The target was a PhiE125 gp8 family phage protein from Alphaproteobacteria.

Target sequence: MHITRTPLSTDAPFILDDVKLHTRVSFDDDDEALAVMAWAAAREIEQHCALALMTQIITVTTSEWGRRVSLPIGPLDVAALDDHPITVQTREADGSLVSWPQDWFVDMGRFPVLYLPDRQFMDGKALVVSYPAGFGVTVEAIPEDLQLAIMDQAAAFYDQRGAEDGKQGLSLAASRIAARHRRVAVA

Starting minibinder sequence: MSIMEVIKEAFEEYARKGAFTKKNAKKMKKRIKELEKDLLKEGFSVYEKASKKKLRKRAKKVLKYLRKTYDEYFTDIVESLLRWLIHNAQ

Backbone model:
Amino acid sequence: MHITRTPLSTDAPFILDDVKLHTRVSFDDDDEALAVMAWAAAREIEQHCALALMTQIITVTTSEWGRRVSLPIGPLDVAALDDHPITVQTREADGSLVSWPQDWFVDMGRFPVLYLPDRQFMDGKALVVSYPAGFGVTVEAIPEDLQLAIMDQAAAFYDQRGAEDGKQGLSLAASRIAARHRRVAVA
Amino acid sequence: MSIMEVIKEAFEEYARKGAFTKKNAKKMKKRIKELEKDLLKEGFSVYEKASKKKLRKRAKKVLKYLRKTYDEYFTDIVESLLRWLIHNAQ
Repeated sequence: MHITRTPLSTDAPFILDDVKLHTRVSFDDDDEALAVMAWAAAREIEQHCALALMTQIITVTTSEWGRRVSLPIGPLDVAALDDHPITVQTREADGSLVSWPQDWFVDMGRFPVLYLPDRQFMDGKALVVSYPAGFGVTVEAIPEDLQLAIMDQAAAFYDQRGAEDGKQGLSLAASRIAARHRRVAVA
Repeated sequence: MSIMEVIKEAFEEYARKGAFTKKNAKKMKKRIKELEKDLLKEGFSVYEKASKKKLRKRAKKVLKYLRKTYDEYFTDIVESLLRWLIHNAQ
């Protein structure tokens, strides 16, 4: 399964002034470094939880699929569907994308599932699904505990003065928050 | 809410939001009406208002019947509708 995240904007999933208050950094000279650390924290949480914090277009390509396709990144951004409708396509042998001609629907839950009719589909074709995932287009749309997790993780990076350890993984506080938001089994 | 109110309200929201194709939504509206009649004939309490806890119990019984009687695609749709509204109802 191949997953691509396409941001809708360059807006950050954090407010730098709030991150500064959380880390007790009063110097403006560190703003660029702190923002880099907060972005790294946000990306770490997105990967750990399989979430989109700010709404993004997720494109999923899979060659192994049936009538129930668990989409890998949530939540489905229902408010964004008017501007960014769900597309369901197959990649043909010549590489072209063709709209899938049968009915489908998507579960509008935290972790969306694509449902196809019982009829089996052509073997050897990849399914390509695009959909908007995220909590919304503002930091305020992100659950408050995830907002805190971003800031706590950024503070952990900043205290270590280790921009180089941005791949270190989550602090204990961020990990506890992330565990509440991770994917749960459907059914 | 009743079990049929849950299904119908969730369906209208899904259809309005584009979770179905337009063609699929028209088909499903008809199938939901057929399900309503079928559940009445089978003796389900489909119009009684109930607490969230009772709605979950009734939903399980309805889904068990659907898994035996209806195609998997329609059953998956109804399950999604029930889960979405029952979990989001307060």

All structures and outcomes described here were computed predictions, plausible but never checked by experiment.

The first candidate changed Tyr73 to Leu in helix 4 of the binder, where the tyrosine had rested against the target's Tyr115, Leu116 and Pro117. It ranked lower than the starting design, which remained the current lead. The variant could not be placed on the target with confidence, so its contacts were unknown. Leucine may have been too short to replace a broad ring across this largely nonpolar patch.

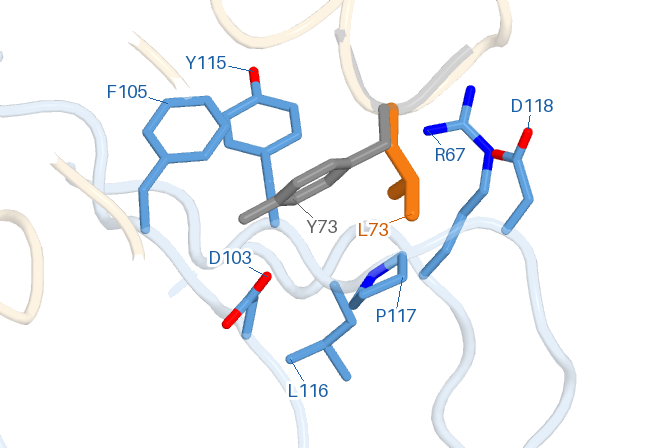
Tyr73 to Leu, overlaid on the starting design's pose, with the old side chain in gray, the new one in orange and target residues, including Tyr115, Leu116 and Pro117, in blue. Only one of the repeated predictions is pictured each time, with dashes for its possible hydrogen bonds; a bond that most other predictions lack is treated as absent in the text.

One turn along the same helix, the binder's Ile77 lay against the target's Phe105. Changing Ile77 to Phe brought a large predicted gain, and this candidate became the current lead. The new ring also met Phe105, while the binder's Ser80 ceased to pack there. Since the partner was the same, the benefit probably came from a better fit. Isoleucine branches right next to the backbone, which restricts its placement in a helix, whereas phenylalanine carries its nonpolar bulk farther out.

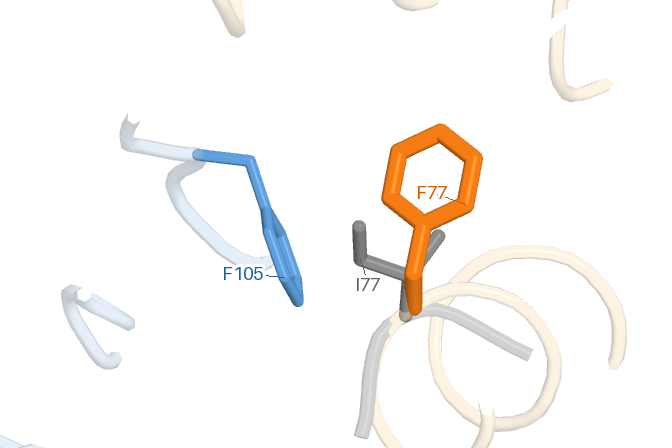
Ile77 to Phe, beside the target's Phe105.

Phe20, in the loop after the binder's first helix, also leaned on the target's Phe105. The change of Phe20 to Met was computed to be favorable and was carried forward. Methionine kept the contact with Phe105, although the binder's Tyr14 lost a hydrogen bond to the target's Asp107. The contacts alone did not explain the gain, but a flexible nonpolar chain may have settled around Phe105 more easily than a rigid ring.

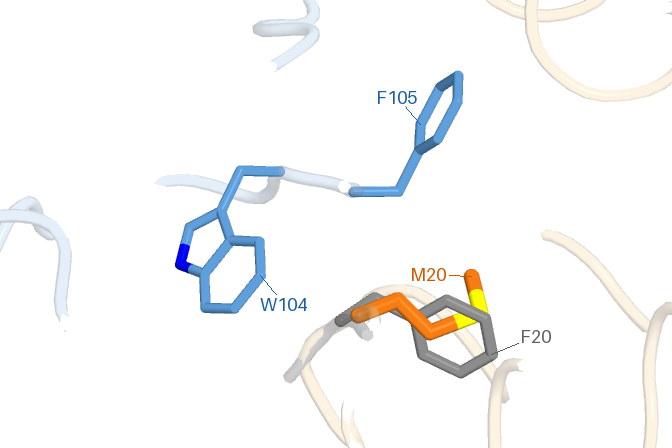
Phe20 to Met, with the target's Trp104 and Phe105.

The next candidate changed Lys23 to Ser in helix 2 of the binder, where the lysine had only grazed the target's Asp103. It ranked higher and became the current lead, now carrying Phe77, Met20 and Ser23. The serine formed a hydrogen bond to Asp103. Nearby, the binder's Thr21 gained packing and a hydrogen bond with Asp103, as well as a backbone-to-backbone hydrogen bond with the target's Trp104. The binder's Lys27 stopped packing against Asp103 but kept its salt bridge. Although lysine offered the complementary charge, a short hydroxyl side chain apparently suited this spot better, perhaps by letting the neighboring loop sit closer to the target.

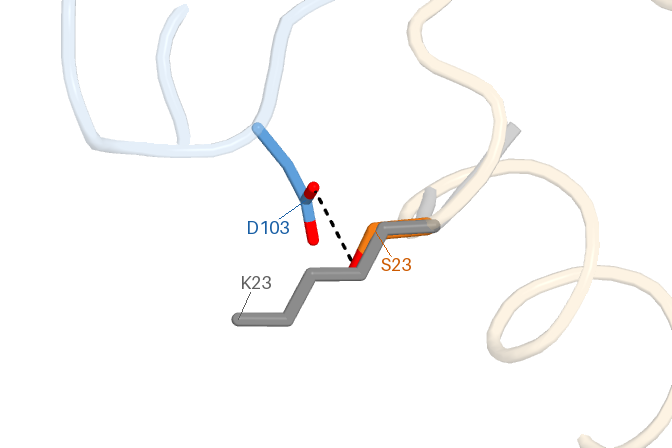
Lys23 to Ser, near the target's Asp103.

In the current lead, the binder's Tyr73 touched the target's Phe105 as well as Tyr115, Leu116 and Pro117. Changing Tyr73 to Ile gave a predicted loss, so the tyrosine stayed. Isoleucine reached only Phe105 and Pro117. Elsewhere, the binder's Glu72 lost its salt bridge to the target's Arg67, and the binder's Asn24 lost its hydrogen bond to the target backbone at Trp104. New packing by Asn24 and Ser80 of the binder seemingly could not make up for these losses and the poorer coverage of the patch.

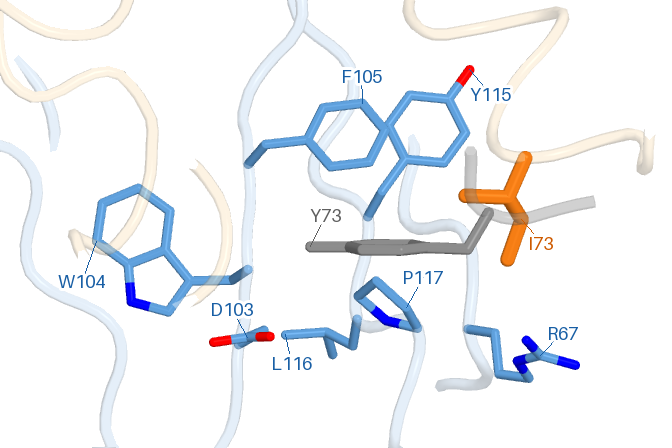
Tyr73 to Ile, among target residues including Arg67, Phe105, Tyr115, Leu116 and Pro117.

Another candidate changed Tyr73 to Phe, removing only the hydroxyl from the ring that spanned those same target residues. This was computed to be unfavorable and was set aside. Phenylalanine kept all of the tyrosine's partners and added the target's Trp104. The binder's Glu72 gained packing against the target's Arg67, while the binder's Thr21 lost packing against the target's Asp103. These contacts offered no clear explanation. The hydroxyl appeared to matter, even though no hydrogen bond from it to the target was seen.

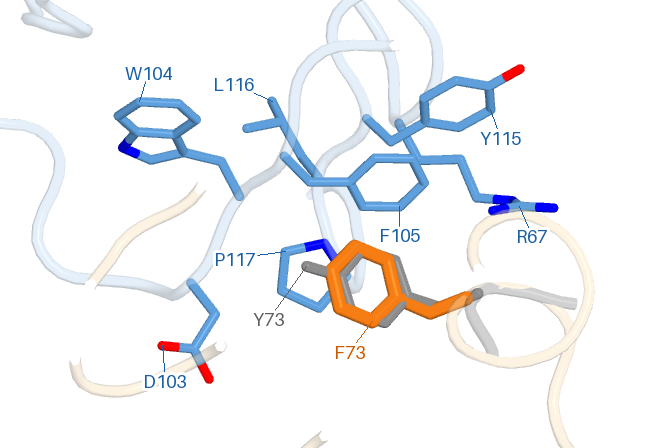
Tyr73 to Phe, with target residues including Trp104, Phe105, Tyr115, Leu116 and Pro117.

The change of Phe77 to Leu replaced the binder ring lying against the target's Phe105 with an aliphatic side chain. It was predicted to be tolerated, ranking about level with the current lead, which kept Phe77. Leucine maintained the contact with Phe105. This suggested that aromaticity was not essential here, and that isoleucine, an isomer of leucine, had been held back by its shape more than its size.

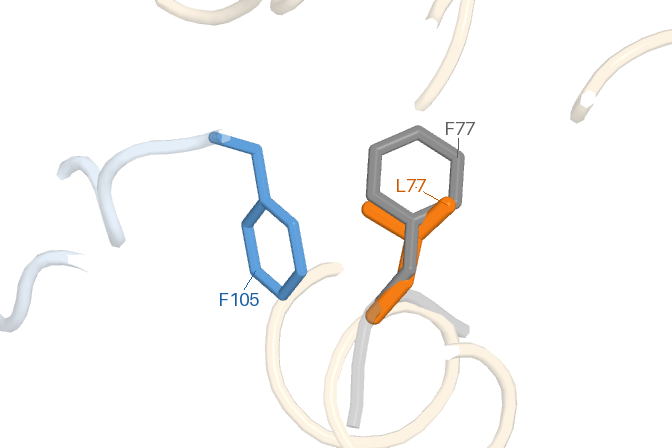
Phe77 to Leu, next to the target's Phe105.

At the same position, Phe77 to Trp set a larger ring system opposite the target's Phe105. The candidate ranked far lower and was not retained. Tryptophan still met Phe105, but the binder's Ser80 exchanged its hydrogen bond to the target's Asp107 for simple packing. The indole was probably too bulky for a space that accommodated phenylalanine or leucine, and it may have pushed neighboring groups out of alignment.

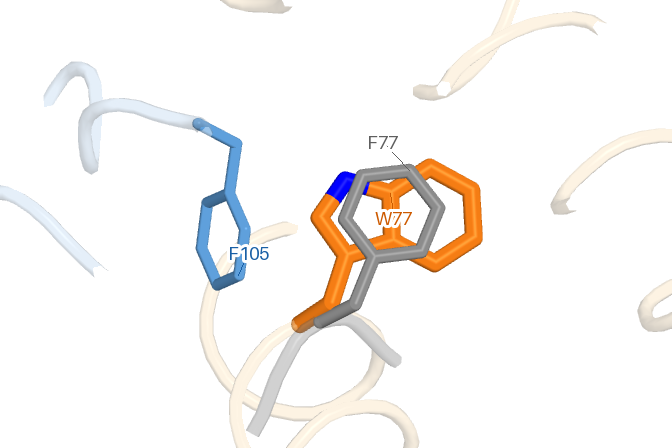
Phe77 to Trp, opposite the target's Phe105.

Tyr73 to Leu was then made in the current lead, where the binder's tyrosine covered the target's Phe105, Tyr115, Leu116 and Pro117. The change was predicted to be damaging in this setting too, and was dropped. Leucine contacted only the target's Arg67 and Pro117. As with isoleucine, the binder lost the Glu72 salt bridge and the hydrogen bond from Asn24 to the target backbone, while its Ser80 gained packing against the target's Asp107. Both aliphatic replacements seemed to lack the necessary reach, although the result with phenylalanine indicated that a ring alone was not enough.

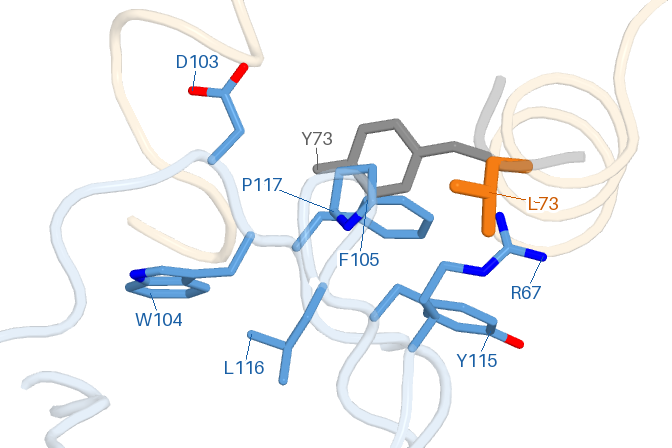
Tyr73 to Leu, surrounded by target residues including Arg67, Phe105, Tyr115 and Pro117.

Ser80, in helix 4 of the binder, made a hydrogen bond to the target's Asp107. Changing Ser80 to Ala produced neither a clear predicted gain nor a loss, and the serine was kept. Alanine only brushed the target's Phe105 and Asp107. The hydrogen bond may have been worth little in competition with water, or alanine's preference for helices may have offset its removal. Either reading made it unlikely that losing this bond alone explained the result with Trp77.

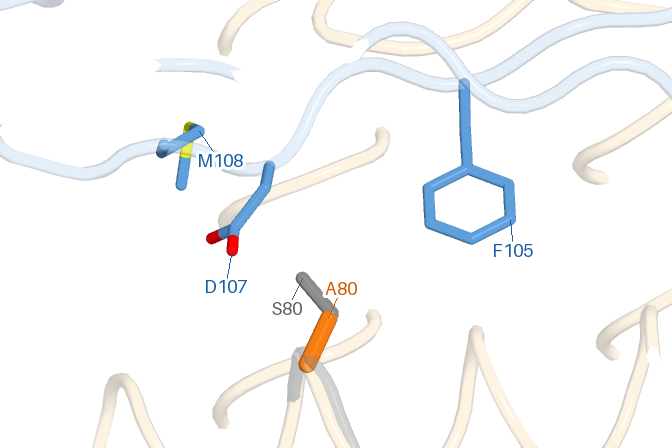
Ser80 to Ala, with the target's Phe105, Asp107 and Met108.

The following candidate changed Phe77 to Arg, at the binder position facing the target's Phe105. A large predicted loss resulted, and the current lead stood. Arginine still lay against Phe105, but the binder's Ala19 lost its packing with the target's Met108, and the bonds from the binder's Asn24 and Glu72 to the target's Trp104 and Arg67, respectively, disappeared. The binder's Lys17 picked up contacts with the target's Leu81 and Asp82. Placing a charge in a nonpolar site was probably costly, and such widely scattered effects suggested that the binder had shifted.

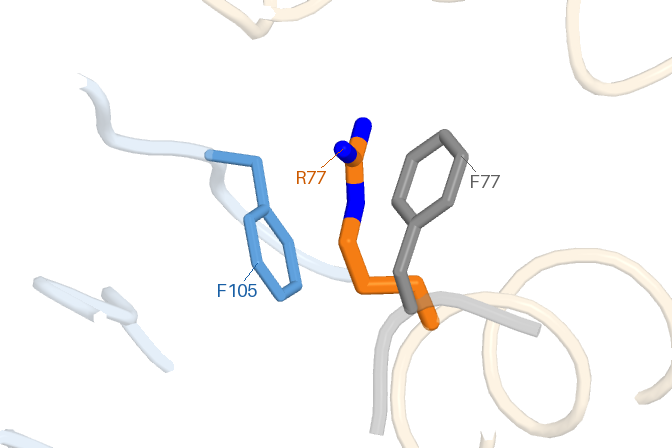
Phe77 to Arg, facing the target's Phe105.

In helix 1 of the binder, Glu13 made only glancing contact with the target's Met108. Changing Glu13 to Arg left the ranking about the same, and it was not carried forward. Arginine likewise skimmed Met108, so the sign of the charge probably mattered little at this peripheral position. The binder's Asn24 lost its hydrogen bond to the target's Trp104 backbone, with no evident net cost.

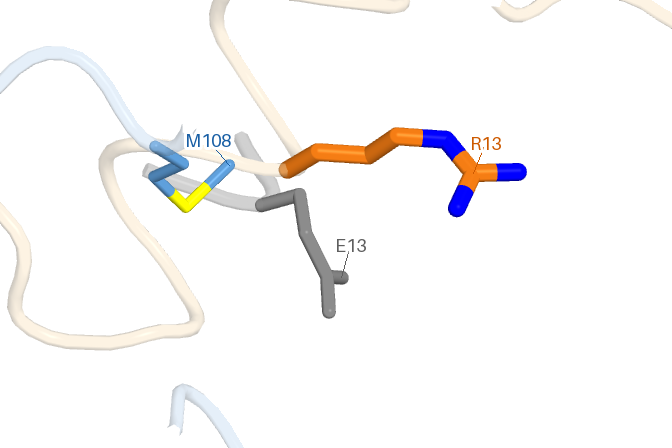
Glu13 to Arg, near the target's Met108.

Asn24 to Lys altered a residue in helix 2 of the binder that had packed against the target's Asp103, bonded to it through its own backbone, and made the hydrogen bond to the Trp104 backbone. The change was computed to be strongly unfavorable, and the asparagine stayed. Lysine retained only the packing with Asp103, which also lost its hydrogen bond from the binder's Ser23 and its salt bridge with the binder's Lys27. The binder's Glu72 and Tyr73 gained some packing. Because the Trp104 bond had seemed dispensable in the preceding candidate, the likelier cause was a long side chain disrupting the whole polar network around Asp103.

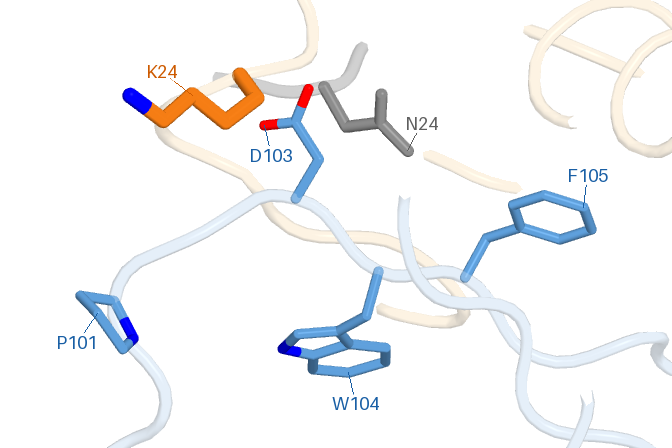
Asn24 to Lys, with the target's Pro101, Asp103, Trp104 and Phe105.

Arg83, in helix 4 of the binder, formed a salt bridge with the target's Asp107. The change of Arg83 to Lys was predicted to be tolerated, with no clear advantage, so the current lead kept arginine. Lysine preserved the charge but found no consistent partner on the target. The salt bridge therefore appeared to contribute little, as is common for ion pairs exposed to water.

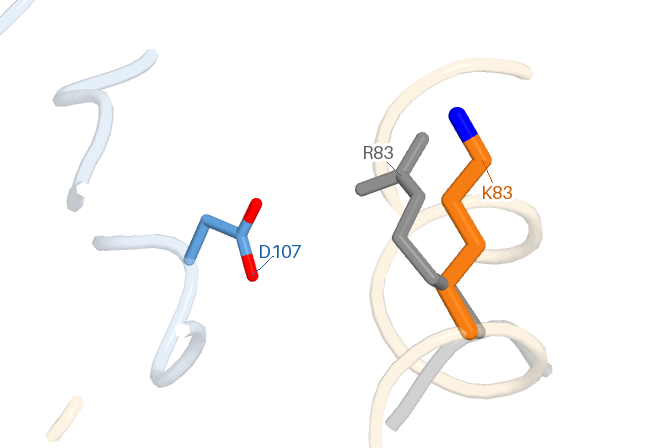
Arg83 to Lys, beside the target's Asp107.

Lys17 to Thr shortened a side chain in helix 1 of the binder that had rested on the target's Val78. This candidate ranked about level with the current lead and was not adopted. Threonine also packed against Val78, which suggested that a little nonpolar surface sufficed here and that lysine's length and charge were unnecessary.

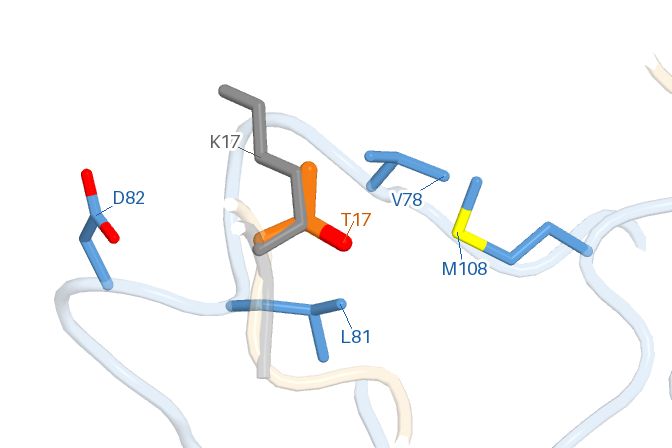
Lys17 to Thr, with the target's Val78, Leu81, Asp82 and Met108.

The best design overall combined Ile77 to Phe, Phe20 to Met and Lys23 to Ser. It ranked far higher than the starting design, and its interface was predicted with confidence.

Final minibinder sequence: MSIMEVIKEAFEEYARKGAMTKSNAKKMKKRIKELEKDLLKEGFSVYEKASKKKLRKRAKKVLKYLRKTYDEYFTDFVESLLRWLIHNAQ

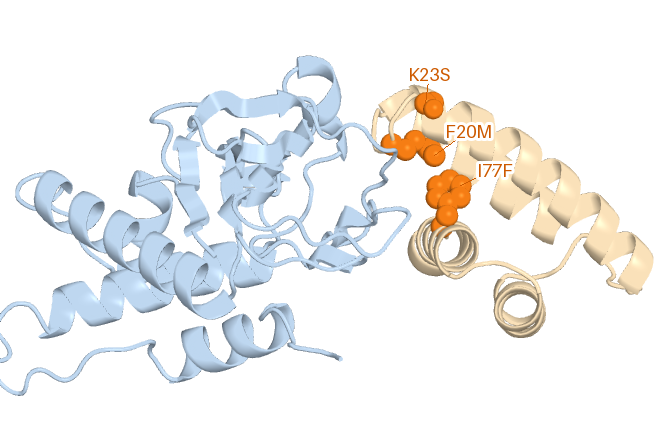
The whole final complex, with the target in pale blue, the binder in pale orange and the side chains that differ from the start as orange spheres.

Taken together, the predictions favored a binder that surrounded the target's Phe105 with well-fitted nonpolar side chains. Binder position 77 did best with phenylalanine or leucine, while isoleucine, bulky tryptophan and charged arginine each ranked far below phenylalanine. Methionine was preferred to phenylalanine at position 20. At position 73, tyrosine stretched from the target's Phe105 to Tyr115, Leu116 and Pro117, and leucine, isoleucine and even phenylalanine were replacements to avoid.

Around the target's Asp103 and the Trp104 backbone, the predictions favored short, hydrogen-bonding side chains on the binder, with serine at 23 and asparagine at 24 each preferred to lysine. Binder positions 13, 17, 80 and 83 each accepted the replacement tried, so the individual bonds to the target's Asp107 appeared secondary. The binder's Asp76, paired with the target's Arg67 and Arg68, and its Tyr14 and Trp84, set against the target's Met108, were never varied, leaving their importance open. Among the positions examined, the predicted interface depended most on a close nonpolar fit at Phe105 and an intact polar network at Asp103.